User: How does this 70-residue minibinder sit on FlgC, a bacterial flagellar protein?

Target: MIPAFQSALSGLRAFGTRMESNGNNIANAETNGFKKTRVLLEETKPHGVKSRIEKVNTEGTTVFQEAANGLEPVKLSNVELSEEIPETIINSRMYEANLKTIKVADDMVGSLLKIKS

Starting design: SEARKALIEVLKEIVEQFKKFHEILQEILDDGDDDDDDLAELRRFAEINKKLLAKFEARIAKEEKALAAQ

Co-folded model of the target and the binder:
């Protein structure tokens, strides 16, 4: 029980960090010059995962936008919603799986967190 | 635009998922002891969930304003 509970907490943390990254990227998908972040997940021993946040420095697409002096080049964000949204959905489902494990463990022990004395 | 409407729809689905997460987290926290170390970790996750919900809701509001202005 305790190892599975700790593993689920670790997963919750890792996928929560990923969803925070996804949310920030989506919020800035139309922010010119924005550089997205990605979260690398690594397994920890004996069980679990840890996360590391990295900035992706790839240049966004250059487009021309209307300005007072005619068209000017502007670099868009490097966020690709076609990738980011499916990734967010996958990460949220992994987060949900870990959260449900914690909830089931809490229910089965007659509220594991309440009975500890 | 059609892309904006699709984004709003997907974001709303994500928000509904996060509201469900928030309810489950609060149910566990309301039943638990404040001094429990495991609860401290769950409180941290509740804060992350709350921040993400706020970010998604803010993006929806921004996109809905832009849609209405068109």
């Amino acid at each position: 029980m305790i190892p599975a509970f700790q593993s689920a907490l670790s997963g919750l943390r890792a996928f929560g960090t990923r969803m925070e990254s996804n949310g920030n990227n989506i919020a800035n998908a139309e922010t010119n010059g924005f550089k997205k972040t990605r979260v690398l997940l690594e397994e920890t021993k004996p069980h679990g995962v840890k996360s590391r946040i990295e900035k992706v420095n790839t240049e966004g697409t250059t487009v021309f936008q209307e300005a007072a002096n005619g068209l000017e080049p502007v670099k868009l964000s490097n966020v690709e919603l076609s990738e980011e949204i499916p990734e967010t959905i996958i990460n949220s489902r992994m987060y949900e799986a870990n959260l449900k494990t914690i909830k089931v463990a809490d229910d089965m022990v007659g509220s594991l967190l309440k009975i500890k004395s | 635009s059609e892309a904006r409407k699709a984004l709003i729809e997907v974001l709303k689905e994500i928000v509904e998922q996060f509201k469900k997460f928030h309810e489950i987290l609060q149910e566990i926290l309301d039943d638990g002891d404040d001094d429990d170390d495991d609860l401290a970790e769950l409180r941290r996750f509740a804060e992350i969930n709350k921040k993400l919900l706020a970010k998604f809701e803010a993006r929806i509001a921004k996109e809905e304003k832009a849609l209405a202005a068109q």

Advisor: The design has two helices joined by a loop, and it cannot be placed on FlgC with confidence. Everything said here about structure and binding comes from computational predictions rather than measurements.

User: What does I14Q do in the binder's first helix?

Advisor: It is expected to help, and this variant becomes the incumbent, the design that further changes build on. A pose emerges, with Gln14 resting on target Thr88 and hydrogen-bonding to target Ser92. A flexible side chain may suit this polar patch better than branched isoleucine.

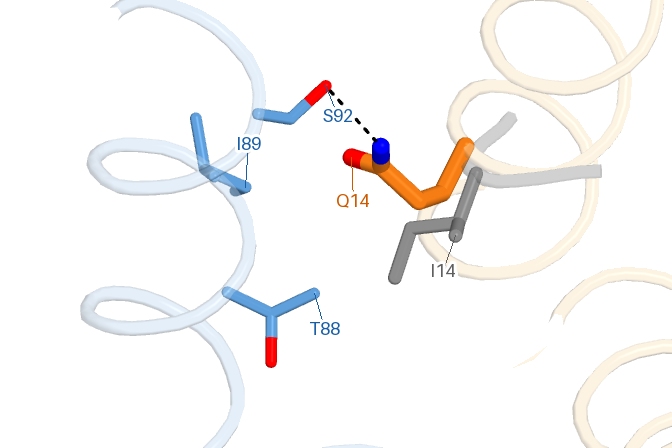
I14Q is shown with the old side chain gray, the new one orange, and target Thr88, Ile89 and Ser92 blue. Only one of the repeated predictions is pictured each time, with dashes for its possible hydrogen bonds; the text counts only contacts that most of the models share.

User: And D36E, in the loop?

Advisor: It ranks about the same, so the incumbent stays. Neither acid holds a steady target contact. Elsewhere, binder Asp34 meets target Phe5, while binder Lys20 and Asp33 approach like charges.

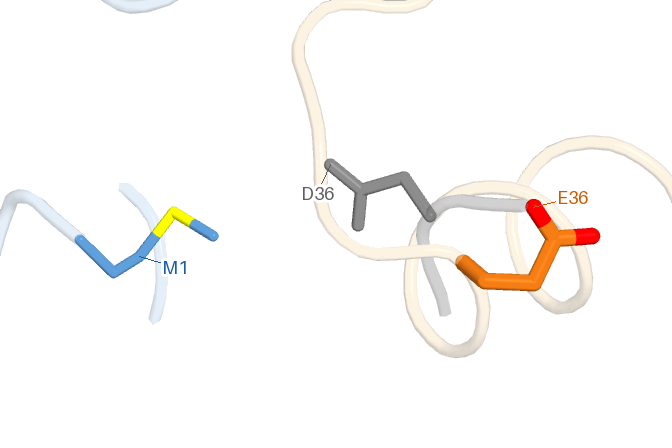
D36E appears beside target Met1.

User: What about D38Q, early in the second helix?

Advisor: The prediction hardly moves, and Asp38 stays. Glutamine keeps the contact with target Phe5 but loses Leu9 and a hydrogen bond to Gln6, suggesting those add little.

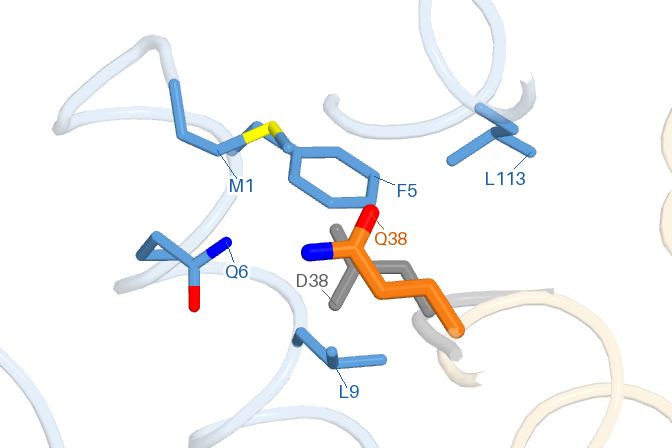
D38Q is drawn with target Phe5, Gln6 and Leu9.

User: Does Q70E matter?

Advisor: It is computed to be neutral and is dropped. The binder's last residue has no lasting contact with FlgC in either form.

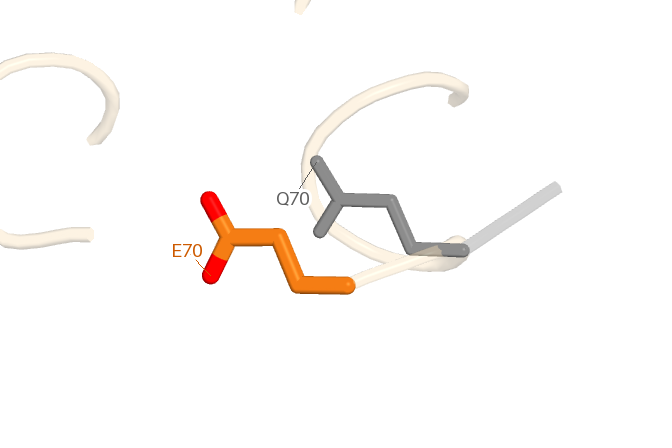
Q70E has no target residue near enough to draw.

User: How does E63L fare in the second helix?

Advisor: It is a predicted loss and is not kept. Leucine removes a like-charge pairing with target Glu30 but only grazes that residue. Binder Leu52 loses target Met19, and binder Phe56 loses target Ile26 and Thr88. That lost packing may outweigh both the charge relief and binder Phe21's new contact with Met19.

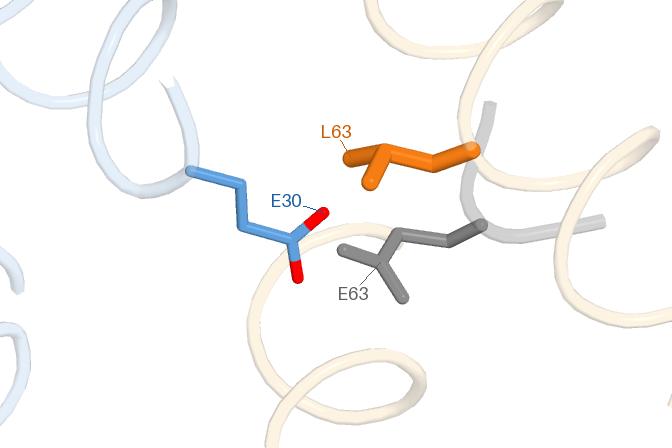
E63L is shown near target Glu30.

User: Back in the loop, what about D36S?

Advisor: It ranks level with the incumbent, which stands. Serine brushes target Leu113 where aspartate has no steady partner, apparently too little to matter.

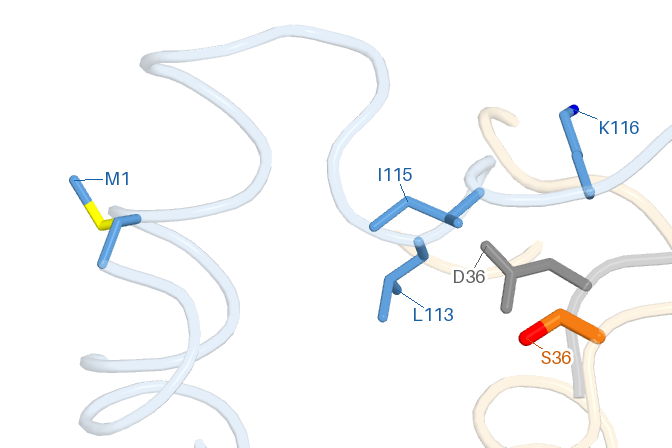
D36S appears with target Leu113, Ile115 and Lys116.

User: And I48H, midway along the second helix?

Advisor: This variant is predicted to bind worse, so Ile48 stays. Isoleucine lies against target Glu20, probably using the carbon portion of that side chain, whereas the more polar histidine only skims it. The salt bridge from binder Lys20 to target Glu96 also disappears.

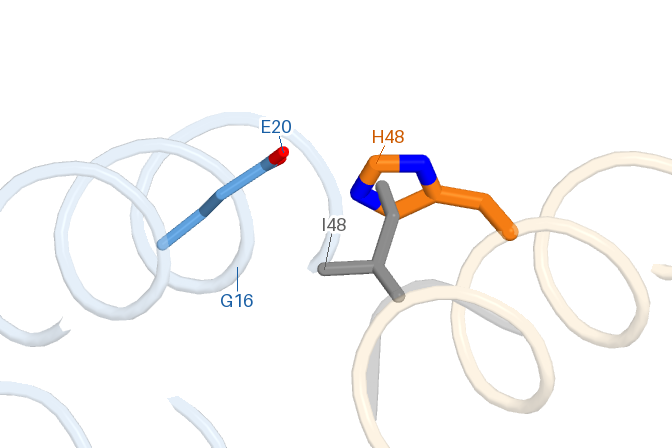
I48H is drawn with target Gly16 and Glu20.

User: What happens with I28H in the first helix?

Advisor: It ranks far lower and is discarded. Ile28 nestles against target Ile102 and Lys103, but with histidine the binder has no reliable placement. A rigid polar ring may fit poorly here, though there are no new contacts to confirm that.

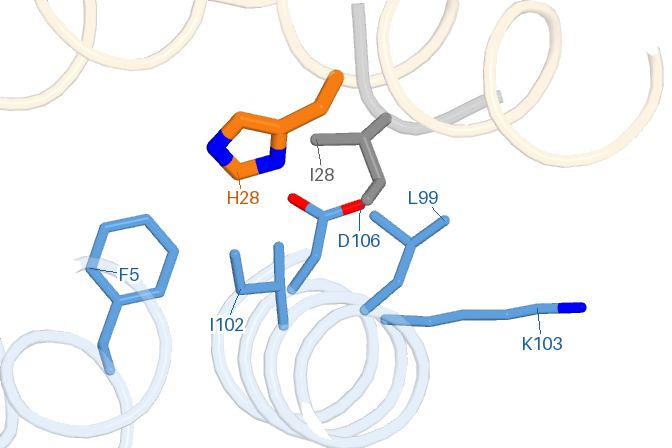
I28H is shown among target Ile102, Lys103 and Asp106.

User: What about I24Y/D38N, one change in each helix?

Advisor: The pair is a large predicted loss, and neither is kept. In the incumbent, Ile24 leans on target Leu99 and Lys103, and Asp38 engages target Phe5, Gln6 and Leu9. The variant's pose is uncertain. Since glutamine is tolerated at binder position 38, the bulky tyrosine is the likelier cause, but it is not tested alone.

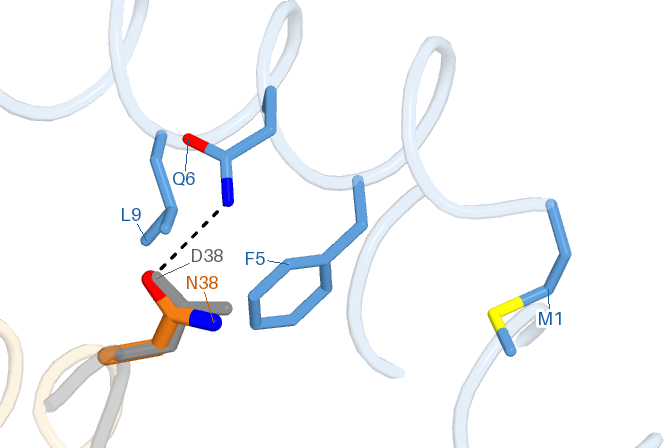
D38N appears with target Phe5, Gln6 and Leu9.

User: And L52N/E63R, both in the second helix?

Advisor: Together they are computed to be unfavorable, leaving the incumbent in place. Asn52 retains leucine's contact with target Glu20 but loses Met19. Arg63 replaces the like-charge pairing at target Glu30 with a hydrogen bond to the backbone of target Ala27.

The pose shifts, adding salt bridges to target Glu20 and Glu30 while binder Gln14, Ile24 and Ile48 lose contacts. The new charge pairs seem not to repay the lost packing, although the two changes cannot be separated.

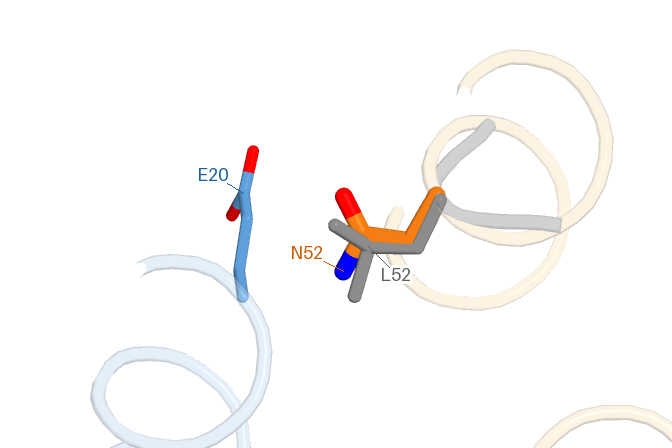
L52N is shown near target Glu20, with the old binder laid onto the new pose.

User: What does V10Y do in the first helix?

Advisor: It ranks higher and becomes the incumbent. Valine scarcely reaches target Ile85 and Ile89, whereas tyrosine settles against target Ile26, Ile85 and Thr88 and hydrogen-bonds to Thr88. The larger ring probably fills unused space. Packing also grows at target Met19 and Gly23, though binder Gln14's hydrogen bond, Lys20's salt bridge and Phe56's contact with target Thr88 are lost.

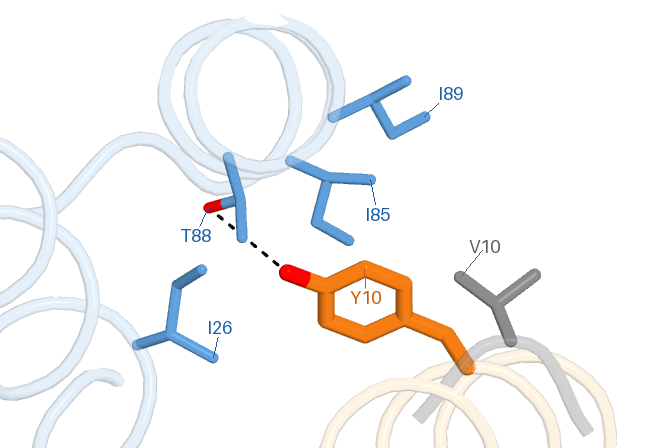
V10Y is drawn with target Ile26, Ile85, Thr88 and Ile89.

User: How about G32M/L42F, in the loop and second helix?

Advisor: This is a predicted gain, and both carry forward. Met32 lightly touches target Lys114 and Lys116, where glycine has no steady contact. Phe42 covers target Leu9 and Ile102 as leucine does, perhaps more fully. Binder Asp36 gains a salt bridge to target Lys116, and binder Gln14 regains its hydrogen bond while Tyr10 loses its own. Neither change can take sole credit.

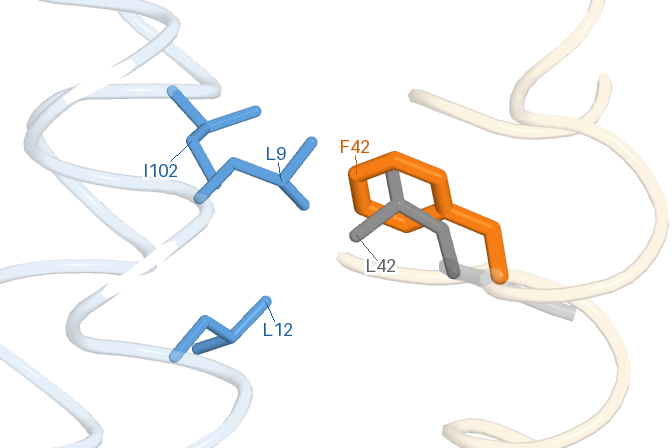
L42F appears with target Leu9, Leu12 and Ile102.

User: And F18W, in the first helix?

Advisor: The variant is predicted to bind better and takes over as incumbent. Phenylalanine rests on target Met19 alone. Tryptophan also reaches target Ser92 and Tyr95 and hydrogen-bonds to Ser92, so its broad ring and NH group plausibly suit this partly polar surface. Binder Tyr10 recovers its hydrogen bond, binder Phe56 meets Met19, and binder Lys62 pairs with target Glu30.

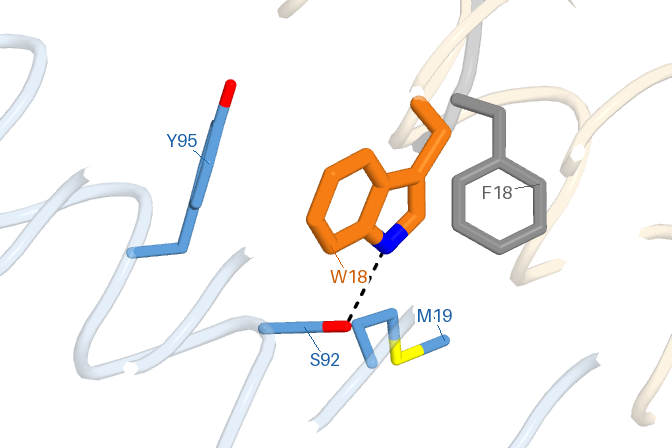
F18W is shown with target Met19, Ser92 and Tyr95.

User: What about I28R, further along that helix?

Advisor: There is no clear predicted difference, so Ile28 remains. Isoleucine now contacts target Ile102, Lys103, Asp106 and Leu112. Arginine instead lies along target Phe5 and Asp106, forming a salt bridge with the latter, while binder Leu25 and Glu27 lose contacts. Its flexibility and charge may compensate in a way histidine cannot, though the incumbent differs between those comparisons.

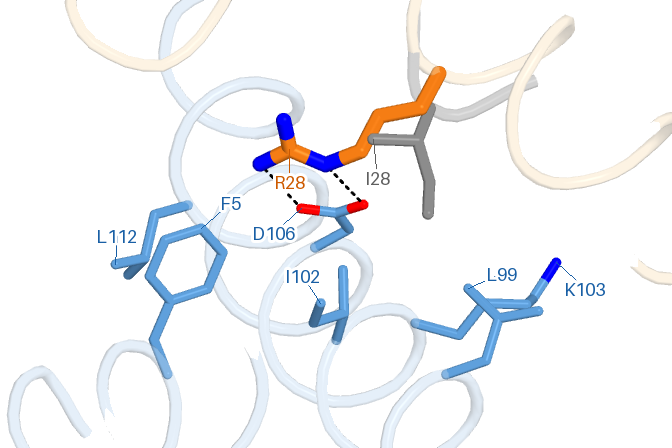
I28R is drawn among target Phe5, Ile102, Lys103 and Asp106.

User: What does Y10F do?

Advisor: It ranks about equal, and Tyr10 stays. Phenylalanine cannot hydrogen-bond to target Thr88, but it presses against that residue and target Ile89 as well as Ile85. The ring therefore seems more important than the hydroxyl.

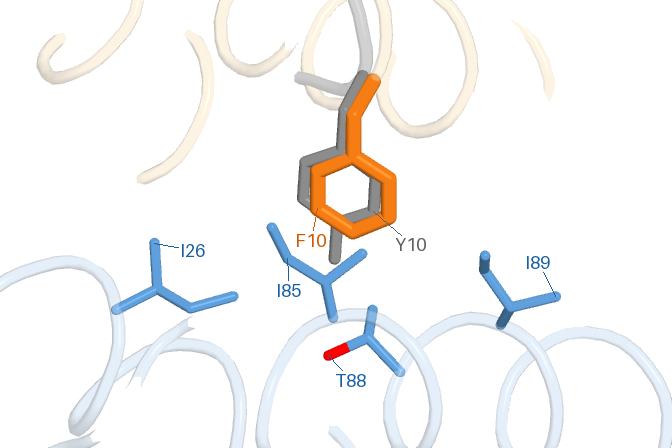
Y10F appears with target Ile85, Thr88 and Ile89.

User: And Q14M/E41D, across the two helices?

Advisor: The pair is expected to make little difference and is not adopted. Met14 trades the hydrogen bond to target Ser92 for glancing contacts with target Met19, Thr88 and Ser92, while the shorter Asp41 preserves the salt bridge to target Arg13. That hydrogen bond looks dispensable, unless the changes offset each other.

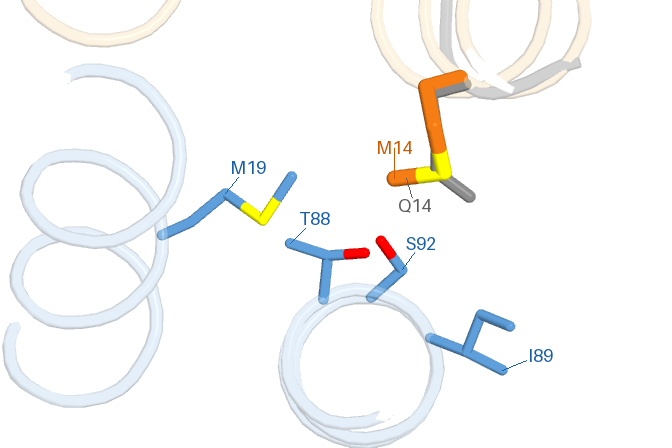
Q14M is shown with target Met19, Thr88 and Ser92.

User: Which design comes out best overall?

Advisor: The one carrying V10Y/I14Q/F18W/G32M/L42F ranks far higher than the start, with a confidently predicted interface.

Final design: SEARKALIEYLKEQVEQWKKFHEILQEILDDMDDDDDDLAEFRRFAEINKKLLAKFEARIAKEEKALAAQ

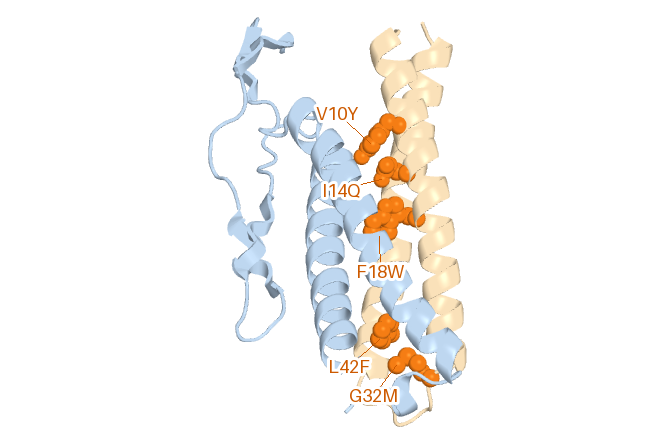
The final complex shows the target pale blue, the binder pale orange, and side chains that differ from the start as orange spheres.

User: So what does FlgC want from a binder?

Advisor: The predictions favor a long hydrophobic face spanning both binder helices. On the first, they favor an aromatic ring at position 10 against target Ile85, glutamine or perhaps methionine at 14, and tryptophan at 18 between target Met19, Ser92 and Tyr95. Binder Phe21, Ile24, Leu25 and Ile28 continue that face across target Leu99, Ile102 and Lys103.

On the second, binder Phe42 and Phe45 cover the patch around target Leu9, and Phe42 shares target Leu112 with the loop's Met32. Binder Ile48, Leu52 and Phe56 follow the target from Met19 to Ile26. Complementary charges border this face: binder Glu27, Asp36, Asp38 and Glu41 meet target Lys103, Lys116 and Arg13, while binder Arg59 and Lys62 meet target Glu30.

The predictions disfavor isoleucine at binder position 14, histidine at 28 or 48, leucine at 63, and the pairs I24Y/D38N and L52N/E63R. They suggest preserving packing ahead of relieving a like-charge pairing, and expecting little from polar swaps at the loop or tail.